# Fitting a nanobody to the strands of a chemotaxis protein

How does a binder grip a surface where greasy side chains lie among arginines, glutamates and asparagines? It must cover the nonpolar parts without leaving buried polar groups unpaired. That is the problem at this strand-rich site on a chemotaxis protein from Alphaproteobacteria. Every structure and binding verdict here comes from computation, not experiment.

Target: MILPERVLTFTLGGEGFAIDAQCVREILEVPAITRVPGAPPFADGLVNVRGAIVPLADLSVAFDLERTCPDHEDTRVIVIETLVADEPATIGILAEKVNNVIAMDGVTVEAAPPVGMKWRSDFITGIARRDGRFVILPDLARILAEHLAQSAHA

Starting nanobody: EVQLVESGGGLVQPGGSLRLSCAASGRTFENANTAWFRQAPGQEREFVAGINGITEKTLYADSVRGRFTNSRDNSKNTLYLQMNSLRAEDTAVYYCAALEYYSVDISTDPDDFDYWGQGTLVTVSS

Structure prediction before any mutation:
């Protein structure tokens, strides 16, 4: 498994997450959200980022965490560019708080034992330990492919 | 609200060095892009140096590349501009600026920045 050199850490549902910093295009305060009737909870909103329509994804849904409140002053949208089912996509991810960028050089990544939560192992690249806390490395490509590329007919 | 306070300006001889500081307070993005600008009398504000909040890559104006070093200390919420080999043309009021958001592209347009300090005067004179 090849780990990114640097990751952006953020909080979701009280848990620490980290994603590849190289895919991050923007971090902004939450714009006005246009809700999409009938859309699945994972991606039921759209935001305007400098004229582009960007779907808003809530990873809390994929991890059965408490939904992120967009009205809190610390809540941010992390705009990423990535591939979803081999197609380029720009997606906004909600975060309760964006923390800092850390280098992964020398960081130990391991699997944490399940503790009664329904964590899909194929949604998690690994778990890093930092300052006595766990930081989850989600497999964004896998999560987004399952929740967006399948575009359930809805 | 974000407040930016510059310090470290003063009078220095050509070829000398000076280190500017910019202390940030209030609600700040730890990963926000930041920049230094300067304004000489009768001139518009011009970009000096910027730093990407996530990658920490730096961008310098051609006139200062190789002489100035932009850096930051997140533990003190402080930005620094180390200015070496100073020239008379570096005389200006220096301002630090910050965006309220992060973008991968470092802006050099002063109209793009949300927060500004009050400035610190640097005079390079023999």
């Amino acid at each position: 498994m090849i780990l990114p050199e640097r990751v952006l850490t953020f909080t979701l549902g009280g848990e620490g997450f980290a994603i590849d910093a190289q895919c991050v295009r923007e971090i902004l305060e939450v714009p006005a959200i246009t809700r999409v009737p009938g859309a699945p909870p994972f991606a039921d909103g759209l935001v305007n980022v400098r004229g582009a329509i960007v779907p808003l994804a809530d990873l809390s849904v994929a991890f059965d965490l408490e939904r992120t409140c967009p009205d809190h002053e610390d809540t941010r949208v992390i705009v990423i560019e990535t591939l979803v089912a081999d197609e380029p996509a720009t997606i906004g991810i909600l975060a309760e708080k964006v923390n800092n960028v850390i280098a992964m050089d020398g960081v130990t990544v391991e699997a944490a034992p399940p503790v009664g939560m329904k964590w899909r192992s194929d949604f998690i690249t690994g778990i890093a330990r930092r300052d006595g806390r766990f930081v989850i490395l989600p497999d964004l490509a896998r999560i987004l492919a399952e929740h967006l590329a399948q575009s359930a007919h809805a | 609200e974000v407040q930016l306070v510059e310090s470290g300006g003063g009078l220095v001889q050509p070829g000398g060095s000076l280190r500017l500081s910019c202390a940030a307070s209030g609600r700040t993005f730890e990963n926000a892009n930041t920049a230094w600008f300067r304004q000489a009398p009768g001139q518009e504000r011009e970009f000096v140096a910027g730093i990407n909040g996530i990658t920490e890559k730096t961008l310098y104006a051609d006139s200062v590349r190789g002489r100035f070093t932009n850096s930051r200390d997140n533990s003190k919420n402080t930005l620094y501009l180390q200015m070496n080999s100073l020239r008379a043309e570096d005389t200006a009021v220096y301002y630090c600026a910050a965006l309220e958001y992060y973008s991968v592209d470092i802006s050099t347009d002063p109209d793009d920045f949300d927060y500004w300090g009050q400035g610190t005067l640097v005079t390079v004179s023999s």

Numbering runs sequentially along each chain, with no antibody scheme. Substitutions are always in the binder, and each candidate is compared with the parent sequence, the best design so far.

## The CDR3 strand and flanking loops

Are E to N at position 30, L to I at 99 and Y to F at 102 together enhancing, neutral or detrimental? Detrimental to predicted affinity, with no reliable pose. The parent's Y102 lies along target V24 through I27 and pairs its backbone with I27, while E30 grazes the target and L99 has no steady contact. Losing the hydroxyl may matter, but it is not tested alone.

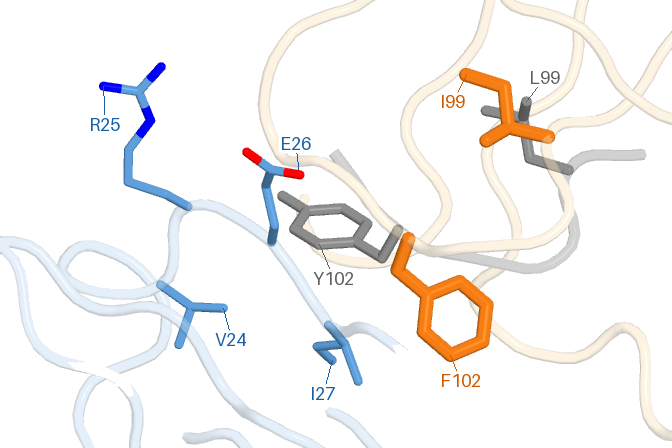
Y to F at 102 and L to I at 99 near target V24 through I27, with old side chains gray, new ones orange and target residues blue. Here and below, any dashes link polar atoms that lie close in one sampled model; the text goes by what most predictions agree on, which may be fewer bonds.

Does I to V at position 54 give a better, worse or equivalent binder? Worse, by prediction. I54 in CDR2 rests against target I27 and V101. A shorter side chain may fill that space less well in this parent, but the candidate has no dependable pose to show it.

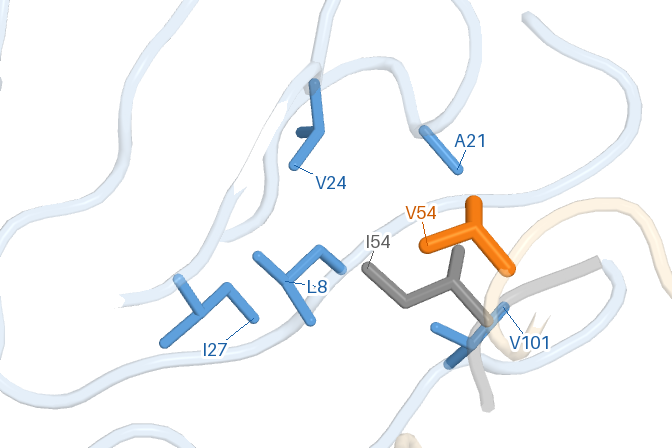
I to V at 54 near target A21, I27 and V101.

Do R to K at position 27, S to N at 103 and D to E at 105 make the binder stickier? No, it is modelled as less sticky, and its placement is uncertain. The original residues only brush target E73, R25 and E26, and every charge is conserved, so the contacts offer little explanation.

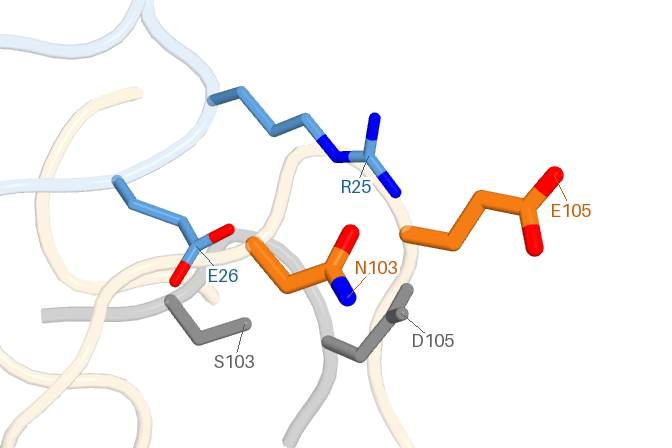
S to N at 103 and D to E at 105 beside target R25 and E26.

Is binding weaker or stronger with F to Y at position 29, E to Y at 56 and Y to T at 102? Predicted weaker, again without a trustworthy pose. F29 leans on target R76, and E56 just reaches target R6. Threonine cannot cover the strand as Y102 does, a plausible but unisolated cost.

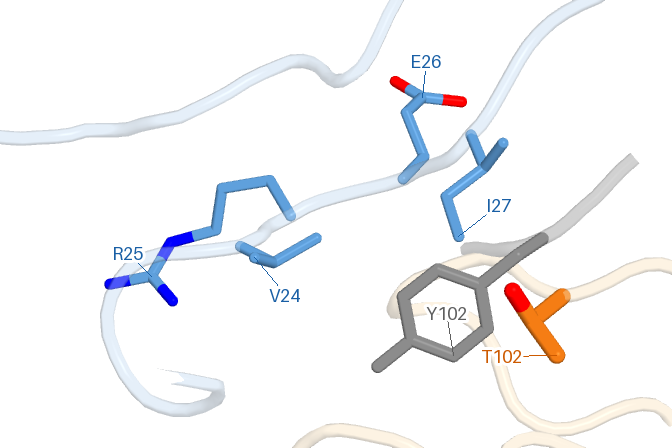
Y to T at 102 against target V24 through I27.

## CDR2 and the nonpolar patch

Is the design a worse binder after G to P at position 53? No, it is expected to bind better. Neither residue holds a steady target contact, and neighboring I54 even loses touch with target I27. Proline restricts the backbone, so it may steady CDR2 in a useful shape. P53 is carried forward.

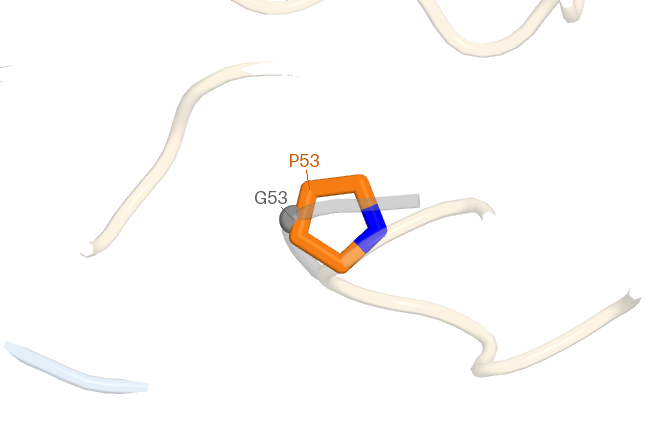
G to P at 53, with no target residue close enough to draw.

How do I to T at position 54, E to S at 100 and Y to V at 102 affect affinity? The computed effect is detrimental, and the pose changes. I54 meets target V101 and hydrogen-bonds through backbone to target R6; T54 keeps neither contact. V102 makes backbone bonds to target R25 and I27 but lacks the ring's packing. S100 removes a negative charge near target E29, yet any relief seems outweighed.

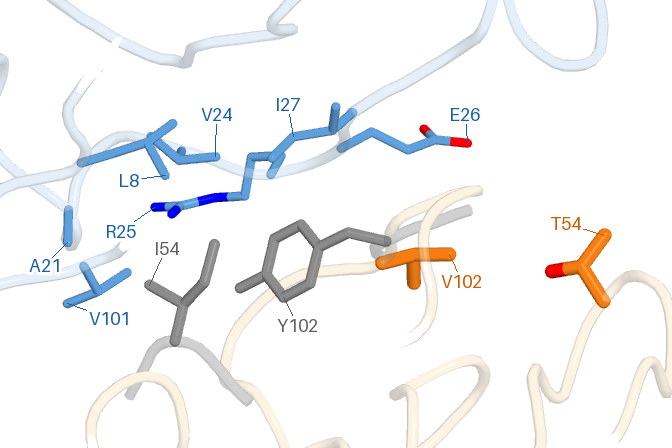
Y to V at 102 and I to T at 54 near target V24 through I27 and V101.

Better, worse or equivalent: N to L at position 31, I to V at 54 and S to H at 103? Predicted better. N31 only skims target V98 and N99, whereas L31 nestles against target L8 and V98. V54 keeps the R6 bond and V101 contact and adds target A21. H103 improves on serine's glancing contact, lying against target E26 and R50 and hydrogen-bonding to R50.

Elsewhere, binder Y101 trades packing on target R50 for target E29, and binder R27 loses a salt bridge to that glutamate. All three substitutions are kept. Since V54 fares worse alone in the starting design, either its context matters or its companions outweigh it.

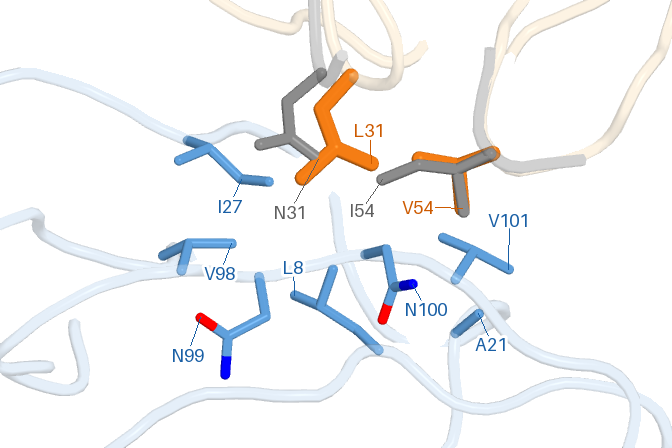
I to V at 54 and N to L at 31 near target L8, A21, V98 and V101.

## The polar rim and strand edge

Do E to Q at position 30, L to Y at 31 and H to Y at 103 make it stickier? No, less sticky in the model. Q30 stays peripheral, and Y31 keeps target V98 but exchanges L8 for I27. Y103 retains histidine's packing without its hydrogen bond to target R50. The larger rings may fit less well, despite a new salt bridge from binder R27 to target D74.

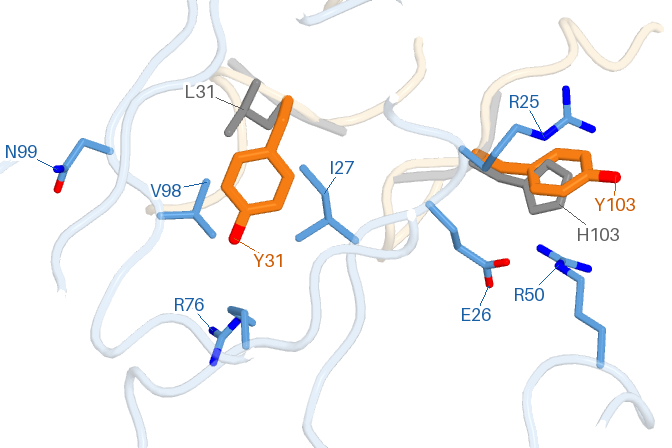
L to Y at 31 and H to Y at 103 near target E26, I27, R50 and V98.

Weaker or stronger with E to N at position 30 alone? Neither, by prediction. A faint contact with target N100 becomes a hydrogen bond, and binder Y101 reaches target R76. An exposed hydrogen bond may merely replace one with water. The parent sequence stands.

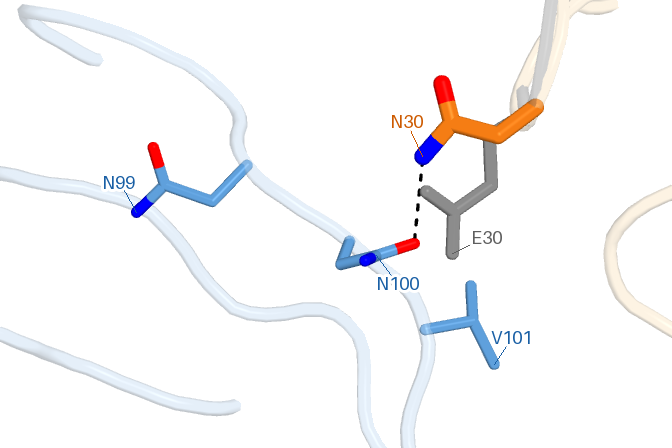
E to N at 30 beside target N99, N100 and V101.

Is it a worse binder after V to L at position 104? Yes, it is computed to bind worse. Both residues lie against target R25 and pair with its backbone, so the contacts do not explain the loss. Valine's β-branching generally favors strand geometry, which may count here.

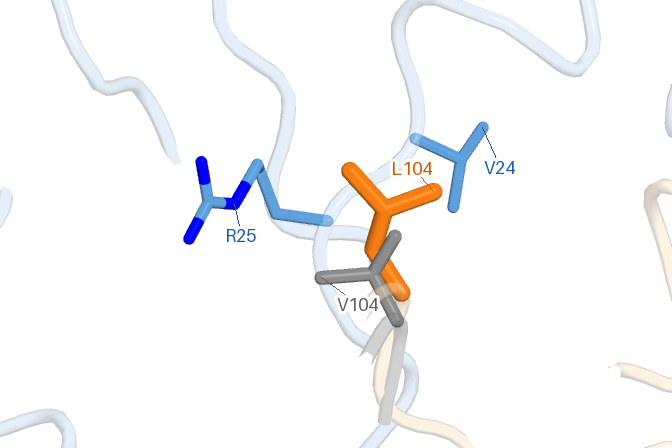
V to L at 104 beside target V24 and R25.

## Position 31 and the middle of CDR3

Enhancing, neutral or detrimental: L to F at position 31, Y to N at 101 and Y to T at 102? Strongly detrimental in the prediction, with no credible pose. The parent's Y101 covers target L28 and E29 and hydrogen-bonds to E29. Removing it along with Y102 probably strips much of the central contact surface, while F31 may crowd leucine's site.

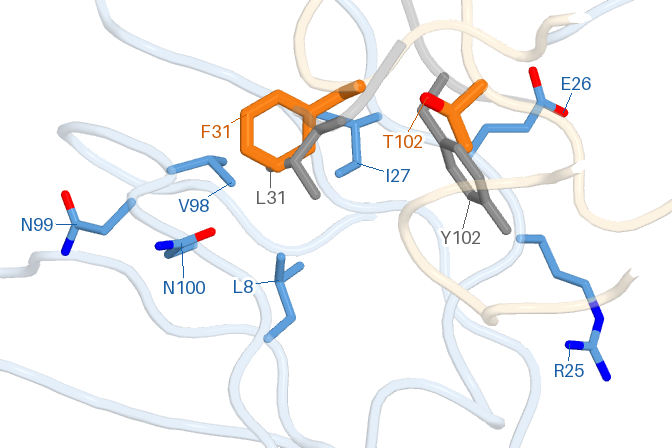
L to F at 31 and Y to T at 102 near target L8, R25 through I27 and V98.

How does the binder fare with L to G at position 31, E to K at 56 and Y to R at 101? It is predicted to be far worse and finds no reliable placement. Glycine has no side chain to offer target L8 and V98. Lysine puts a positive charge where E56 forms a salt bridge with target R6, and arginine replaces the ring against target L28. Any of these could contribute.

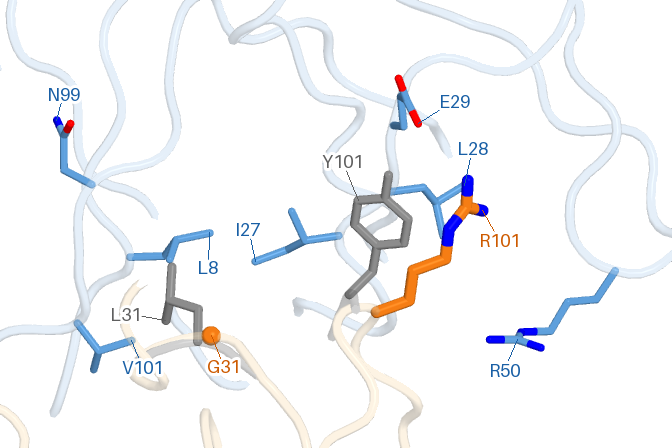
Y to R at 101 and L to G at 31, laid onto the parent's pose near target L8, L28, E29 and R50.

Is it stickier with L to F at position 31, Y to P at 101 and H to F at 103? No, it is modelled as far less sticky, with its pose unresolved. Proline removes the tyrosine ring and may distort the backbone beside the paired strand. F103 cannot make histidine's hydrogen bond to target R50, and L31's fit changes too, so no single cause emerges.

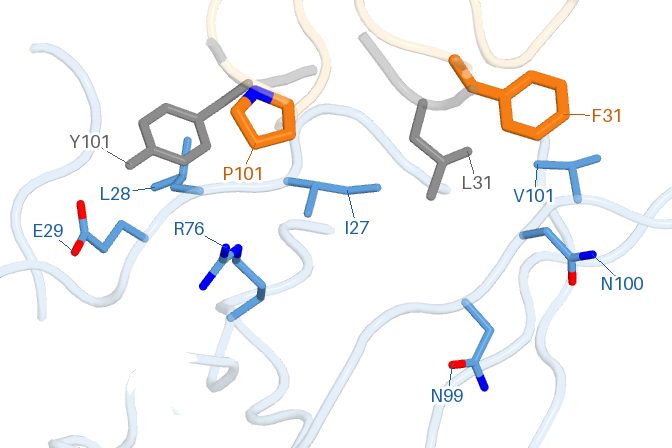
L to F at 31 and Y to P at 101, laid onto the parent's pose near target I27, L28 and E29.

Weaker or stronger with E to P at position 100? Neither: predicted binding is about the same. Position 100 has no steady target contact before or after, which may explain its tolerance. Binder R27 gains a salt bridge to target E29 while binder Y101 stops packing there. The substitution is not kept.

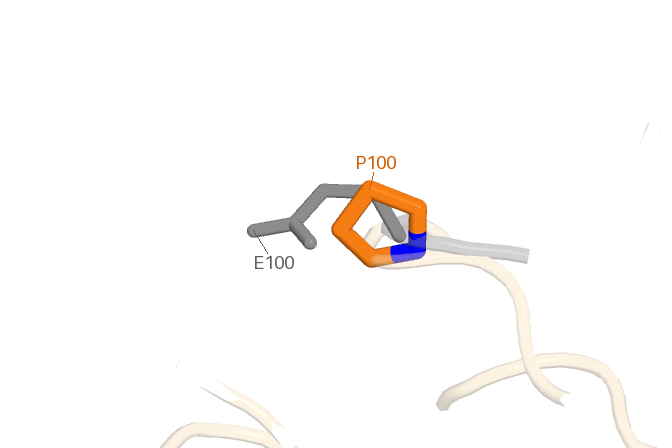
E to P at 100, with no target residue near enough to draw.

## Around the interface perimeter

Is it a worse binder after L to V at position 31, E to Q at 56 and V to D at 104? Yes, it is expected to bind worse. V31 keeps target V98 but swaps L8 for I27. Q56 still touches target R6 without the salt bridge, and V54 loses its bond to R6. D104 retains its backbone pairing and adds a salt bridge to target R25, apparently too little compensation.

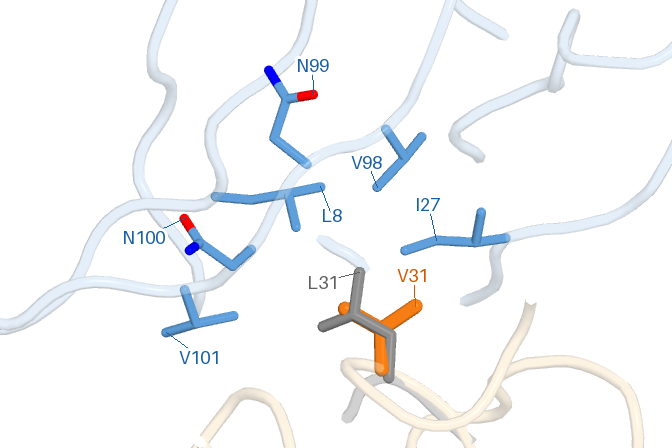
L to V at 31 near target L8, I27 and V98.

What is the effect of E to N at position 30, T to M at 34 and T to V at 108? Predicted affinity is enhanced, and all three are kept. N30 replaces glutamate's faint contact with a hydrogen bond to the backbone of target N99. Binder F29 gains target I27 and V98, and binder R27 forms a salt bridge with target E73, while L31 leaves target L8 and Y101 stops packing on target E29.

Positions 34 and 108 make no steady target contact before or after. Because N30 alone is neutral, they may help by reshaping the loops, alone or together with N30.

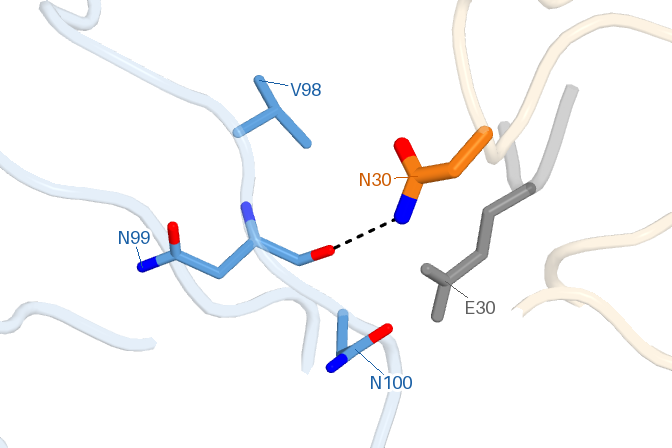
E to N at 30 near target V98, N99 and N100, with the old binder laid onto the new pose.

## What this target wants

This last candidate is the best overall, with a confidently modelled interface and far better predicted binding than the start. It carries N30, L31, M34, P53, V54, H103 and V108.

Final nanobody: EVQLVESGGGLVQPGGSLRLSCAASGRTFNLANMAWFRQAPGQEREFVAGINPVTEKTLYADSVRGRFTNSRDNSKNTLYLQMNSLRAEDTAVYYCAALEYYHVDISVDPDDFDYWGQGTLVTVSS

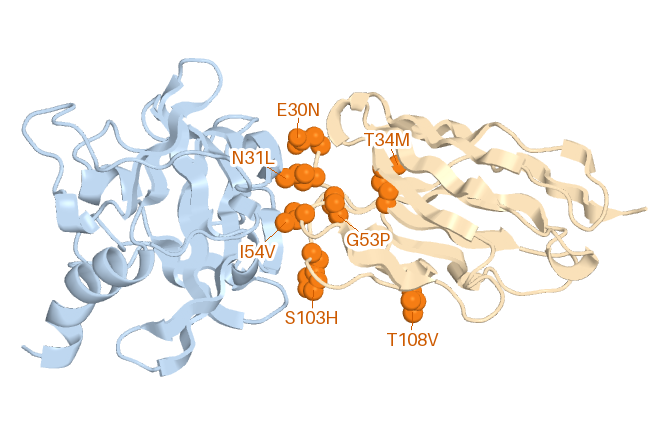
The final complex, with the target pale blue, the binder pale orange and side chains that differ from the start as orange spheres.

The predictions favor a CDR3 that pairs with the target's strand: Y102 with target I27, and compact, β-branched V104 with target R25. Beside them, they favor Y101 against target L28 and H103 against target E26. Nonpolar F29, L31 and V54 cover the patch formed by target A21, I27, V98 and V101. Complementary charges line the rim, with binder E56, D105 and R27 meeting target R6, R25 and E73 respectively. Away from direct contact, proline is favored at 53, as are M34 and V108 in combination with N30.

The predictions disfavor leucine at 104. They also caution against replacing either central tyrosine, putting an aromatic or smaller side chain in place of L31, or removing the negative charge at 56, though those changes appear only in combinations. An added hydrogen bond or salt bridge does not by itself guarantee better predicted binding.